The target is a gamma-glutamylcyclotransferase family protein from Spirochaetia, possibly a single domain of it. The site is formed mostly by loops and neighbouring helices, where aromatic and aliphatic side chains lie beside acidic ones. The binder is a nanobody, numbered sequentially along its chain. All structures and binding outcomes described here come from computation, and none has been measured.

Target sequence: MHTVFVYGTLKRGFRLHDHMEGARFLAEGVLHGHRMHKITWYPAICADPEYRVYGELFEVDDAILEVLDEVEDRGILYERHLKTVDVLSLNHSGSIEMSEGSGPISEQIQAFVYIYMHPLEDGLIASGRFEK

Starting nanobody: QVQLQESGGGLEQAGDSLRLSCAASGLTGSVLGMGWFRQAPGKEREFVAYILYIDNRIYYTNSVKGRFTISRDNAKNTVYLQMNSLKPEDTAVYYCARKLSVRIGGRSRPEWYWGQGTQVTVSS

Computed backbone of the complex, before any changes:
Amino acid sequence: MHTVFVYGTLKRGFRLHDHMEGARFLAEGVLHGHRMHKITWYPAICADPEYRVYGELFEVDDAILEVLDEVEDRGILYERHLKTVDVLSLNHSGSIEMSEGSGPISEQIQAFVYIYMHPLEDGLIASGRFEK
Amino acid sequence: QVQLQESGGGLEQAGDSLRLSCAASGLTGSVLGMGWFRQAPGKEREFVAYILYIDNRIYYTNSVKGRFTISRDNAKNTVYLQMNSLKPEDTAVYYCARKLSVRIGGRSRPEWYWGQGTQVTVSS
Repeated sequence: MHTVFVYGTLKRGFRLHDHMEGARFLAEGVLHGHRMHKITWYPAICADPEYRVYGELFEVDDAILEVLDEVEDRGILYERHLKTVDVLSLNHSGSIEMSEGSGPISEQIQAFVYIYMHPLEDGLIASGRFEK
Repeated sequence: QVQLQESGGGLEQAGDSLRLSCAASGLTGSVLGMGWFRQAPGKEREFVAYILYIDNRIYYTNSVKGRFTISRDNAKNTVYLQMNSLKPEDTAVYYCARKLSVRIGGRSRPEWYWGQGTQVTVSS
């Protein structure tokens, strides 16, 4: 079993989420130190210490991970890297709580993330949130 | 049955040009992407040039940018690789490949199909 962090069209309710069939949703998460861009109808991310990326964490087996590698054109468009992702906490109502004077109480998890292999110059999504 | 056939390989001198062709037959499903890959002796296969069909974006590995050009002729189901300013490090077996969306058990899945390969050798 593996943990993956998805930030684009593989998220729940997005165009390619069917490839996640059989995966278990774990939580929403934040990947710090990465900047998001929109290429055409899909996003890509690269390293940048001034930005963060929001997404979803899933548990997947080897079969699903293999499909995701093919969906993402691993080695051509994206490389798969293991990254530390902050898990977003949910309160009783499913809302994220923030403590006074500090950020959320972070739980961290190692997750695979697909990082774009080519330069990203246009289409900045400064919020780090890919939306419909 | 999907079959891909490369042609146009050969022995060239550094600085020369060569054009590879890849004809496809027996295609099933929708094309998701197509491209050229290469494998030098003792090395893993690496992508060279790729066309992503959904938005027609073209990608090249860094070592060939500005020297190689991928193109296609959809009427002939053929993809080409124009290789200019050849270098000895371009020596490899070149494979064409296509990624198709095929239905398996009621679900669409990406599947890669590969040619047999054509040898390109560049002497200094």

The nanobody meets the site through CDR2, CDR3 and the framework residues F37 and F47. Each mutant is built on, and compared with, the best design so far, called the baseline.

## Mutant 1: positions 59 and 108

In my reading of the prediction, Y59→V with S108→A is a large loss for binding. In CDR2, the binder's Y59 hydrogen-bonds to target Y42 and Y116 and rests against L77 and H118, whereas S108 in CDR3 only grazes target H19. The mutant cannot be placed reliably. Valine lacks both ring and hydroxyl, making it the likelier cause.

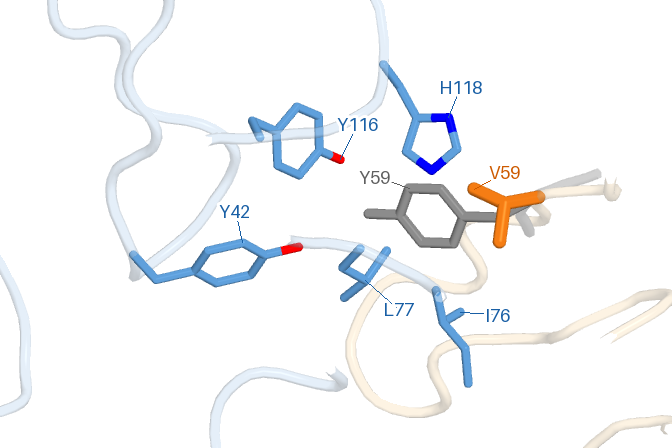
Y59→V beside target Y42, L77, Y116 and H118, with the old side chain gray, the new one orange and target residues blue. The close-ups each come from a single predicted structure, whose polar contacts are dashed; the text follows the consensus of the predictions, so the two can differ.

## Mutant 2: positions 50 and 54

Y50→H with I54→F, both in CDR2, is predicted to be strongly affinity-lowering. The binder's Y50 hydrogen-bonds to target D73 and packs against D73, I76 and L77, while I54 leans on target W41. No dependable binding mode emerges. Histidine may be too short to replace tyrosine, though phenylalanine's bulk could also matter.

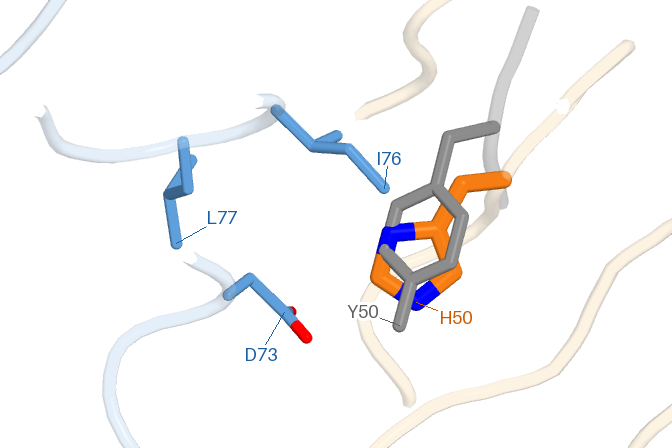
Y50→H beside target D73, I76 and L77.

## Mutant 3: positions 30 and 54

In silico, S30→P with I54→E improves affinity over the baseline. Like isoleucine, the binder's E54 packs against target W41, but it adds a salt bridge to R15. Position 30, in CDR1, has no lasting target contact before or after. The new charge pair plausibly explains the gain, although proline may help by stiffening its loop. Both edits are carried forward.

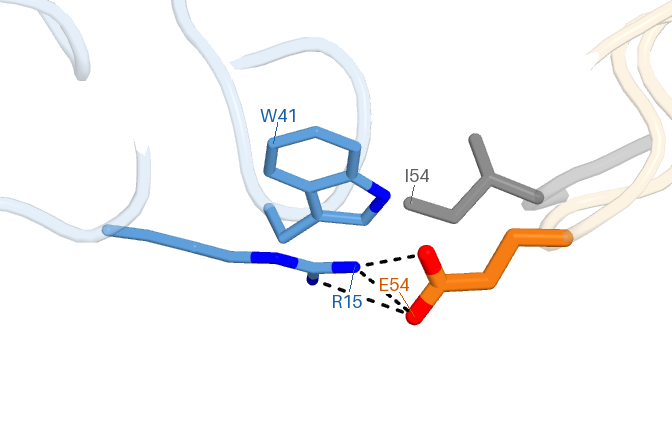
I54→E beside target R15 and W41.

## Mutant 4: positions 58 and 112

I58→L with W112→R comes out as a predicted gain for binding. In CDR3, the binder's W112 hydrogen-bonds to target E70 and packs against I76. Arginine exchanges these contacts for salt bridges to E70 and D73, suggesting that this acidic patch favors positive charge over aromatic bulk. Position 58, in CDR2, stays clear of the target. Both edits join the baseline.

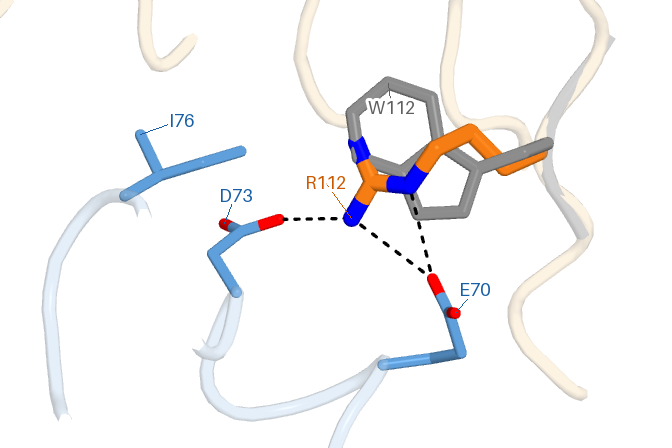
W112→R beside target E70, D73 and I76.

## Mutant 5: positions 50 and 107

The model marks Y50→P with R107→L as sharply affinity-lowering. Proline cannot supply the hydrogen bond from binder Y50 to target D73, and it may distort the backbone. Leucine cannot form the salt bridge that R107, in CDR3, makes with target E21. The mutant's placement is uncertain, and either edit could be responsible.

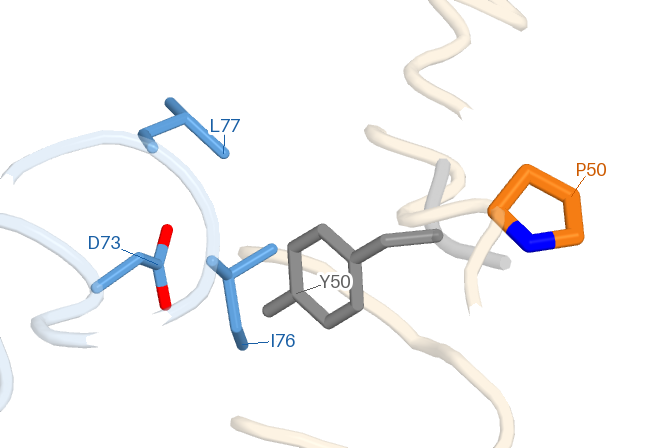
Y50→P beside target D73, I76 and L77, with the mutant laid onto the earlier design's pose.

## Mutant 6: positions 52 and 110

With L52→G and P110→S, computed affinity falls far below the baseline. The binder's L52, in CDR2, lies against target L77, and glycine loses that contact. P110, in CDR3, sits on target V67, E70 and V71, whereas serine only brushes H19, E70 and V71. Both edits remove nonpolar surface and loosen the backbone, which probably weakens the fit.

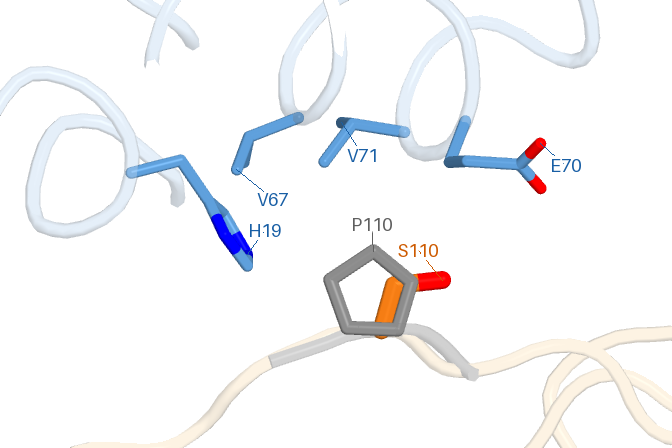
P110→S beside target H19, V67, E70 and V71.

## Mutant 7: positions 52 and 59

I read L52→M with Y59→Q as a heavy predicted loss. The binder's M52 keeps leucine's contact with target L77. Q59 packs against and hydrogen-bonds to target H118, but gives up tyrosine's contacts with L77 and Y116. A flexible amide seems unable to span the surface that the ring covers.

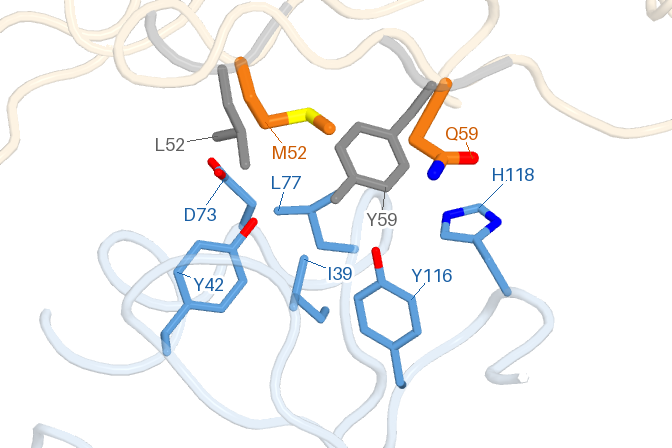
Y59→Q and L52→M beside target L77, Y116 and H118.

## Mutant 8: positions 55 and 108

D55→G with S108→G is classed as strongly affinity-lowering in the model. In CDR2, the binder's D55 hydrogen-bonds to target T40 and Y42, and glycine holds neither. Position 108 still only grazes target H19, but nearby binder P110 loses target V67. The missing carboxylate is the clearest suspect, with a looser CDR3 perhaps contributing.

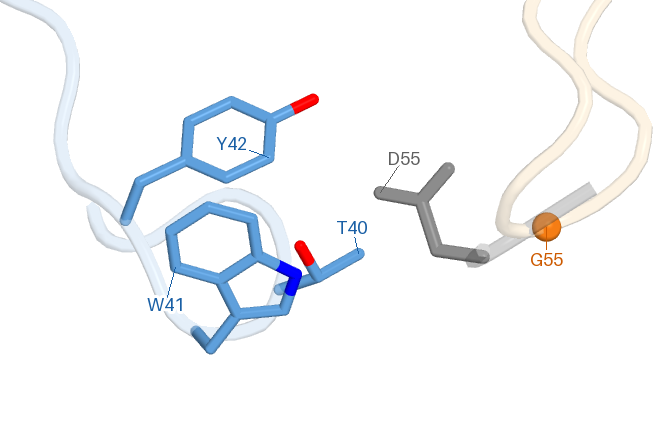
D55→G beside target T40, W41 and Y42.

## Mutant 9: positions 33 and 111

In silico, affinity rises above the baseline with G33→A and E111→K. Neither binder position, in CDR1 and CDR3 respectively, touches the target consistently before or after, so contacts do not explain the result. Alanine might steady its loop, and lysine might suit the acidic site from a distance. Both edits are retained.

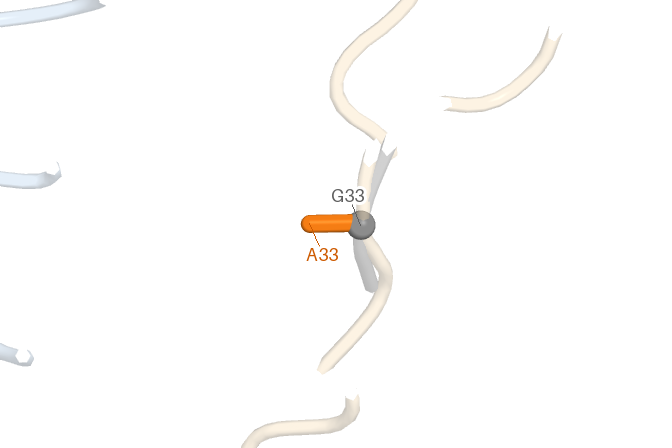
G33→A, with no target residue close enough to be drawn.

## Mutant 10: positions 55 and 59

As I interpret the model, D55→N with Y59→W is a major loss for binding. The binder's N55 merely skims target T40, without aspartate's hydrogen bonds. W59 still packs against target L77 and H118 but loses the hydrogen bond to Y116. Binder E54 gains a hydrogen bond to target W41 while losing R15, and binder Y50 and R57 lose target L77 and I39, respectively. These similar-looking side chains appear to unsettle much of CDR2.

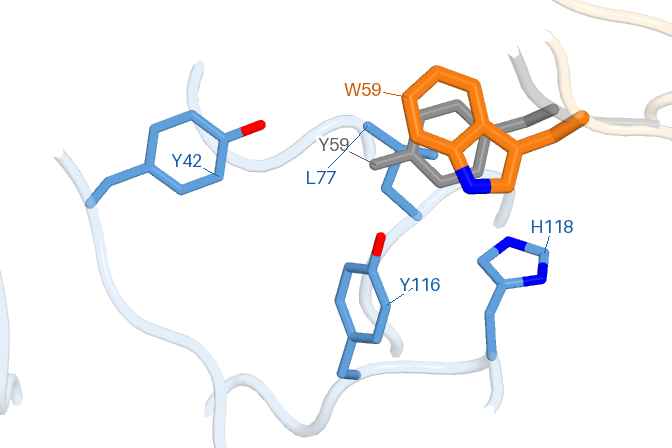
Y59→W beside target Y42, L77, Y116 and H118.

## Mutant 11: positions 52 and 59

L52→I with Y59→L is predicted to be markedly affinity-lowering. The binder's I52 keeps target L77, but L59 retains only H118, and binder Y50 and P110 lose target L77 and V67, respectively. New hydrogen bonds, from binder R57 to target Y116 and from binder R107 to the backbone of target D18, apparently cannot compensate for the thinner packing.

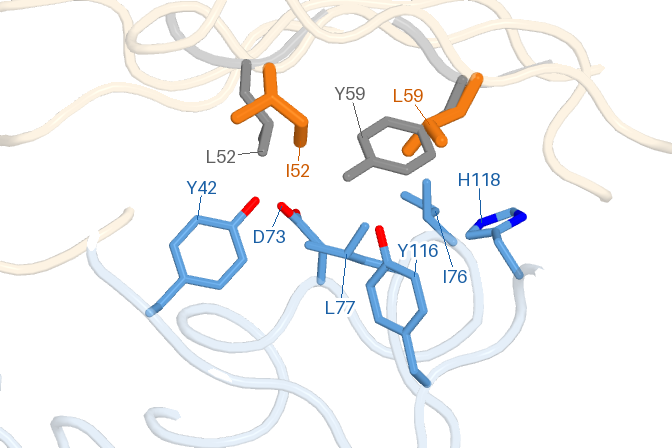
Y59→L and L52→I beside target L77, Y116 and H118.

## Mutant 12: positions 59 and 99

For Y59→S with K99→R, modelled affinity declines steeply relative to the baseline. In CDR3, the binder's K99 hydrogen-bonds to the backbone of target E70 and forms a salt bridge with D73. Arginine preserves the charge in a bulkier group, while serine is probably too short to replace Y59. With no reliable placement, their effects cannot be separated.

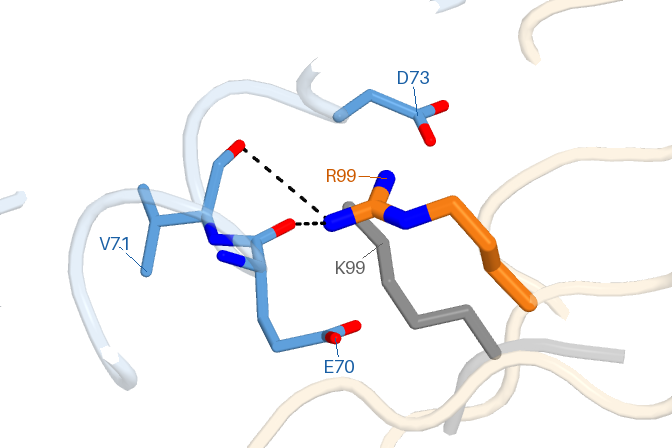
K99→R beside target E70, V71 and D73.

## Mutant 13: positions 54 and 112

I take E54→Y with R112→K to be a predicted loss for binding. The binder's K112 preserves the salt bridges to target E70 and D73. Y54, however, keeps neither glutamate's salt bridge to target R15 nor its packing on W41, and binder P110 loses target V67. Position 54 is therefore the likelier source of the decline.

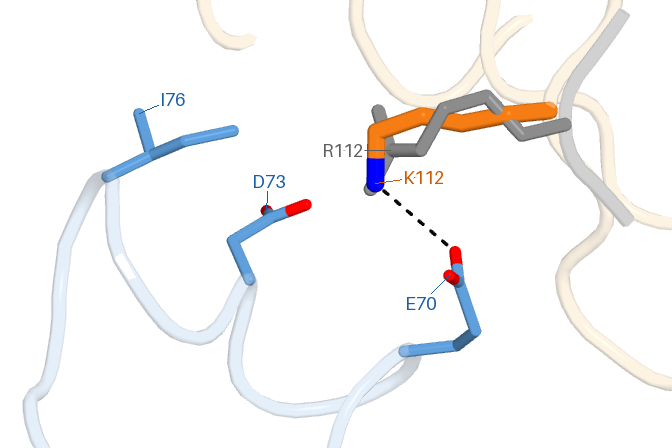
R112→K beside target E70, D73 and I76.

## Mutant 14: positions 99 and 107

The prediction labels K99→F with R107→H as severely affinity-lowering. The binder's K99 and R107 pair with target D73 and E21, respectively. Phenylalanine is uncharged and histidine largely so, which presumably removes both salt bridges, although the mutant yields no trustworthy binding mode to inspect.

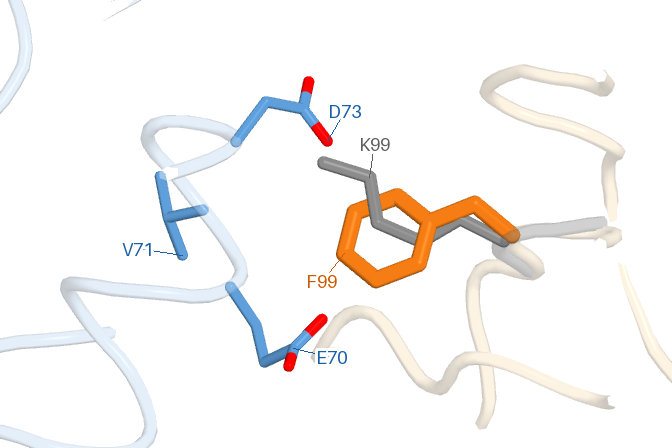
K99→F beside target E70, V71 and D73, with the mutant laid onto the earlier design's pose.

## Mutant 15: positions 50 and 59

In silico, Y50→F with Y59→N drops affinity far below the baseline. The binder's F50 still packs against target D73 and I76, but loses L77 and, lacking a hydroxyl, the hydrogen bond to D73. N59 only brushes target L77, Y116 and H118, and binder E54 slips off target W41. Each tyrosine seems to need both ring and hydroxyl.

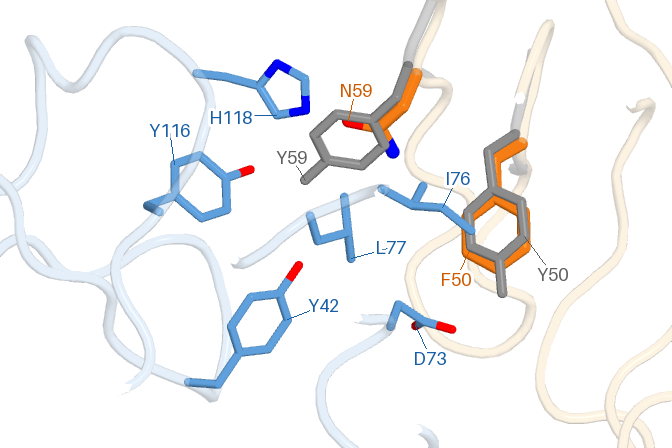
Y50→F and Y59→N beside target D73, I76, L77, Y116 and H118.

## Mutant 16: positions 52 and 54

L52→F with E54→D amounts to a large predicted loss. The binder's F52 packs against target D73 as well as L77, while binder Y50 loses its packing on both, suggesting crowding. The shorter D54 hydrogen-bonds to target W41 but no longer pairs with R15, and binder D55 loses its hydrogen bond to target T40. Binder R57 gains a hydrogen bond to target Y42 and binder K99 packs against target D73, apparently without making up the difference.

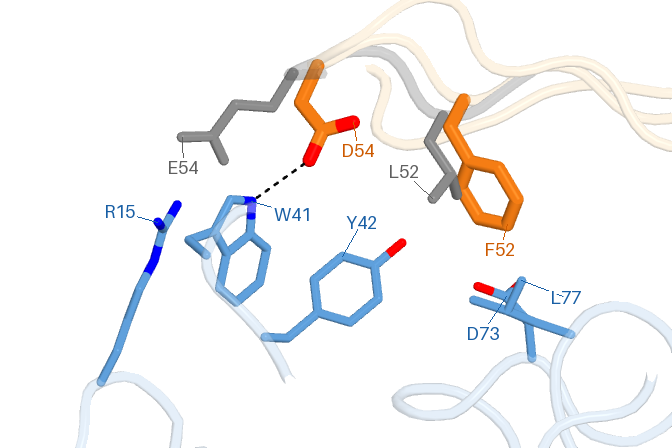
L52→F and E54→D beside target R15, W41, D73 and L77.

## The final design

The best design is mutant 9, which accumulates S30→P, G33→A, I54→E, I58→L, E111→K and W112→R. It is predicted to bind far better than the starting nanobody, with a confidently modelled interface.

Final nanobody: QVQLQESGGGLEQAGDSLRLSCAASGLTGPVLAMGWFRQAPGKEREFVAYILYEDNRLYYTNSVKGRFTISRDNAKNTVYLQMNSLKPEDTAVYYCARKLSVRIGGRSRPKRYWGQGTQVTVSS

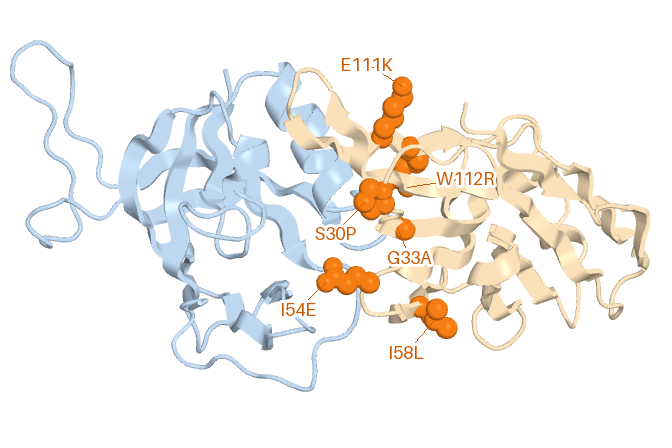
The final complex, with the target pale blue, the binder pale orange and side chains that differ from the start as orange spheres.

Because every mutant carries paired edits, preferences at single positions remain inferences. The predictions favor charge matching: binder K99 and R112 against target E70 and D73, binder R107 against target E21, and a glutamate at binder position 54, long enough to reach target R15 while resting on W41. They also favor tyrosines at binder positions 50 and 59, which combine packing on target L77 with hydrogen bonds to D73 and Y116, respectively, and an aspartate at 55 for target T40 and Y42.

Nonpolar contacts complete the interface. Binder L52 lies on target L77, and binder P110 on target V67 and V71. Binder F37 and F47 cover target I76, binder R57 packs on target I39, and binder R109 on target V67, although these residues are never varied.

The predictions argue against removing the CDR3 positive charges, placing aromatics or a shorter acid at position 54, and cutting contacting side chains back to glycine. Even conservative replacements at positions 50, 52, 55 and 59 appear only in mutants predicted to bind much more weakly.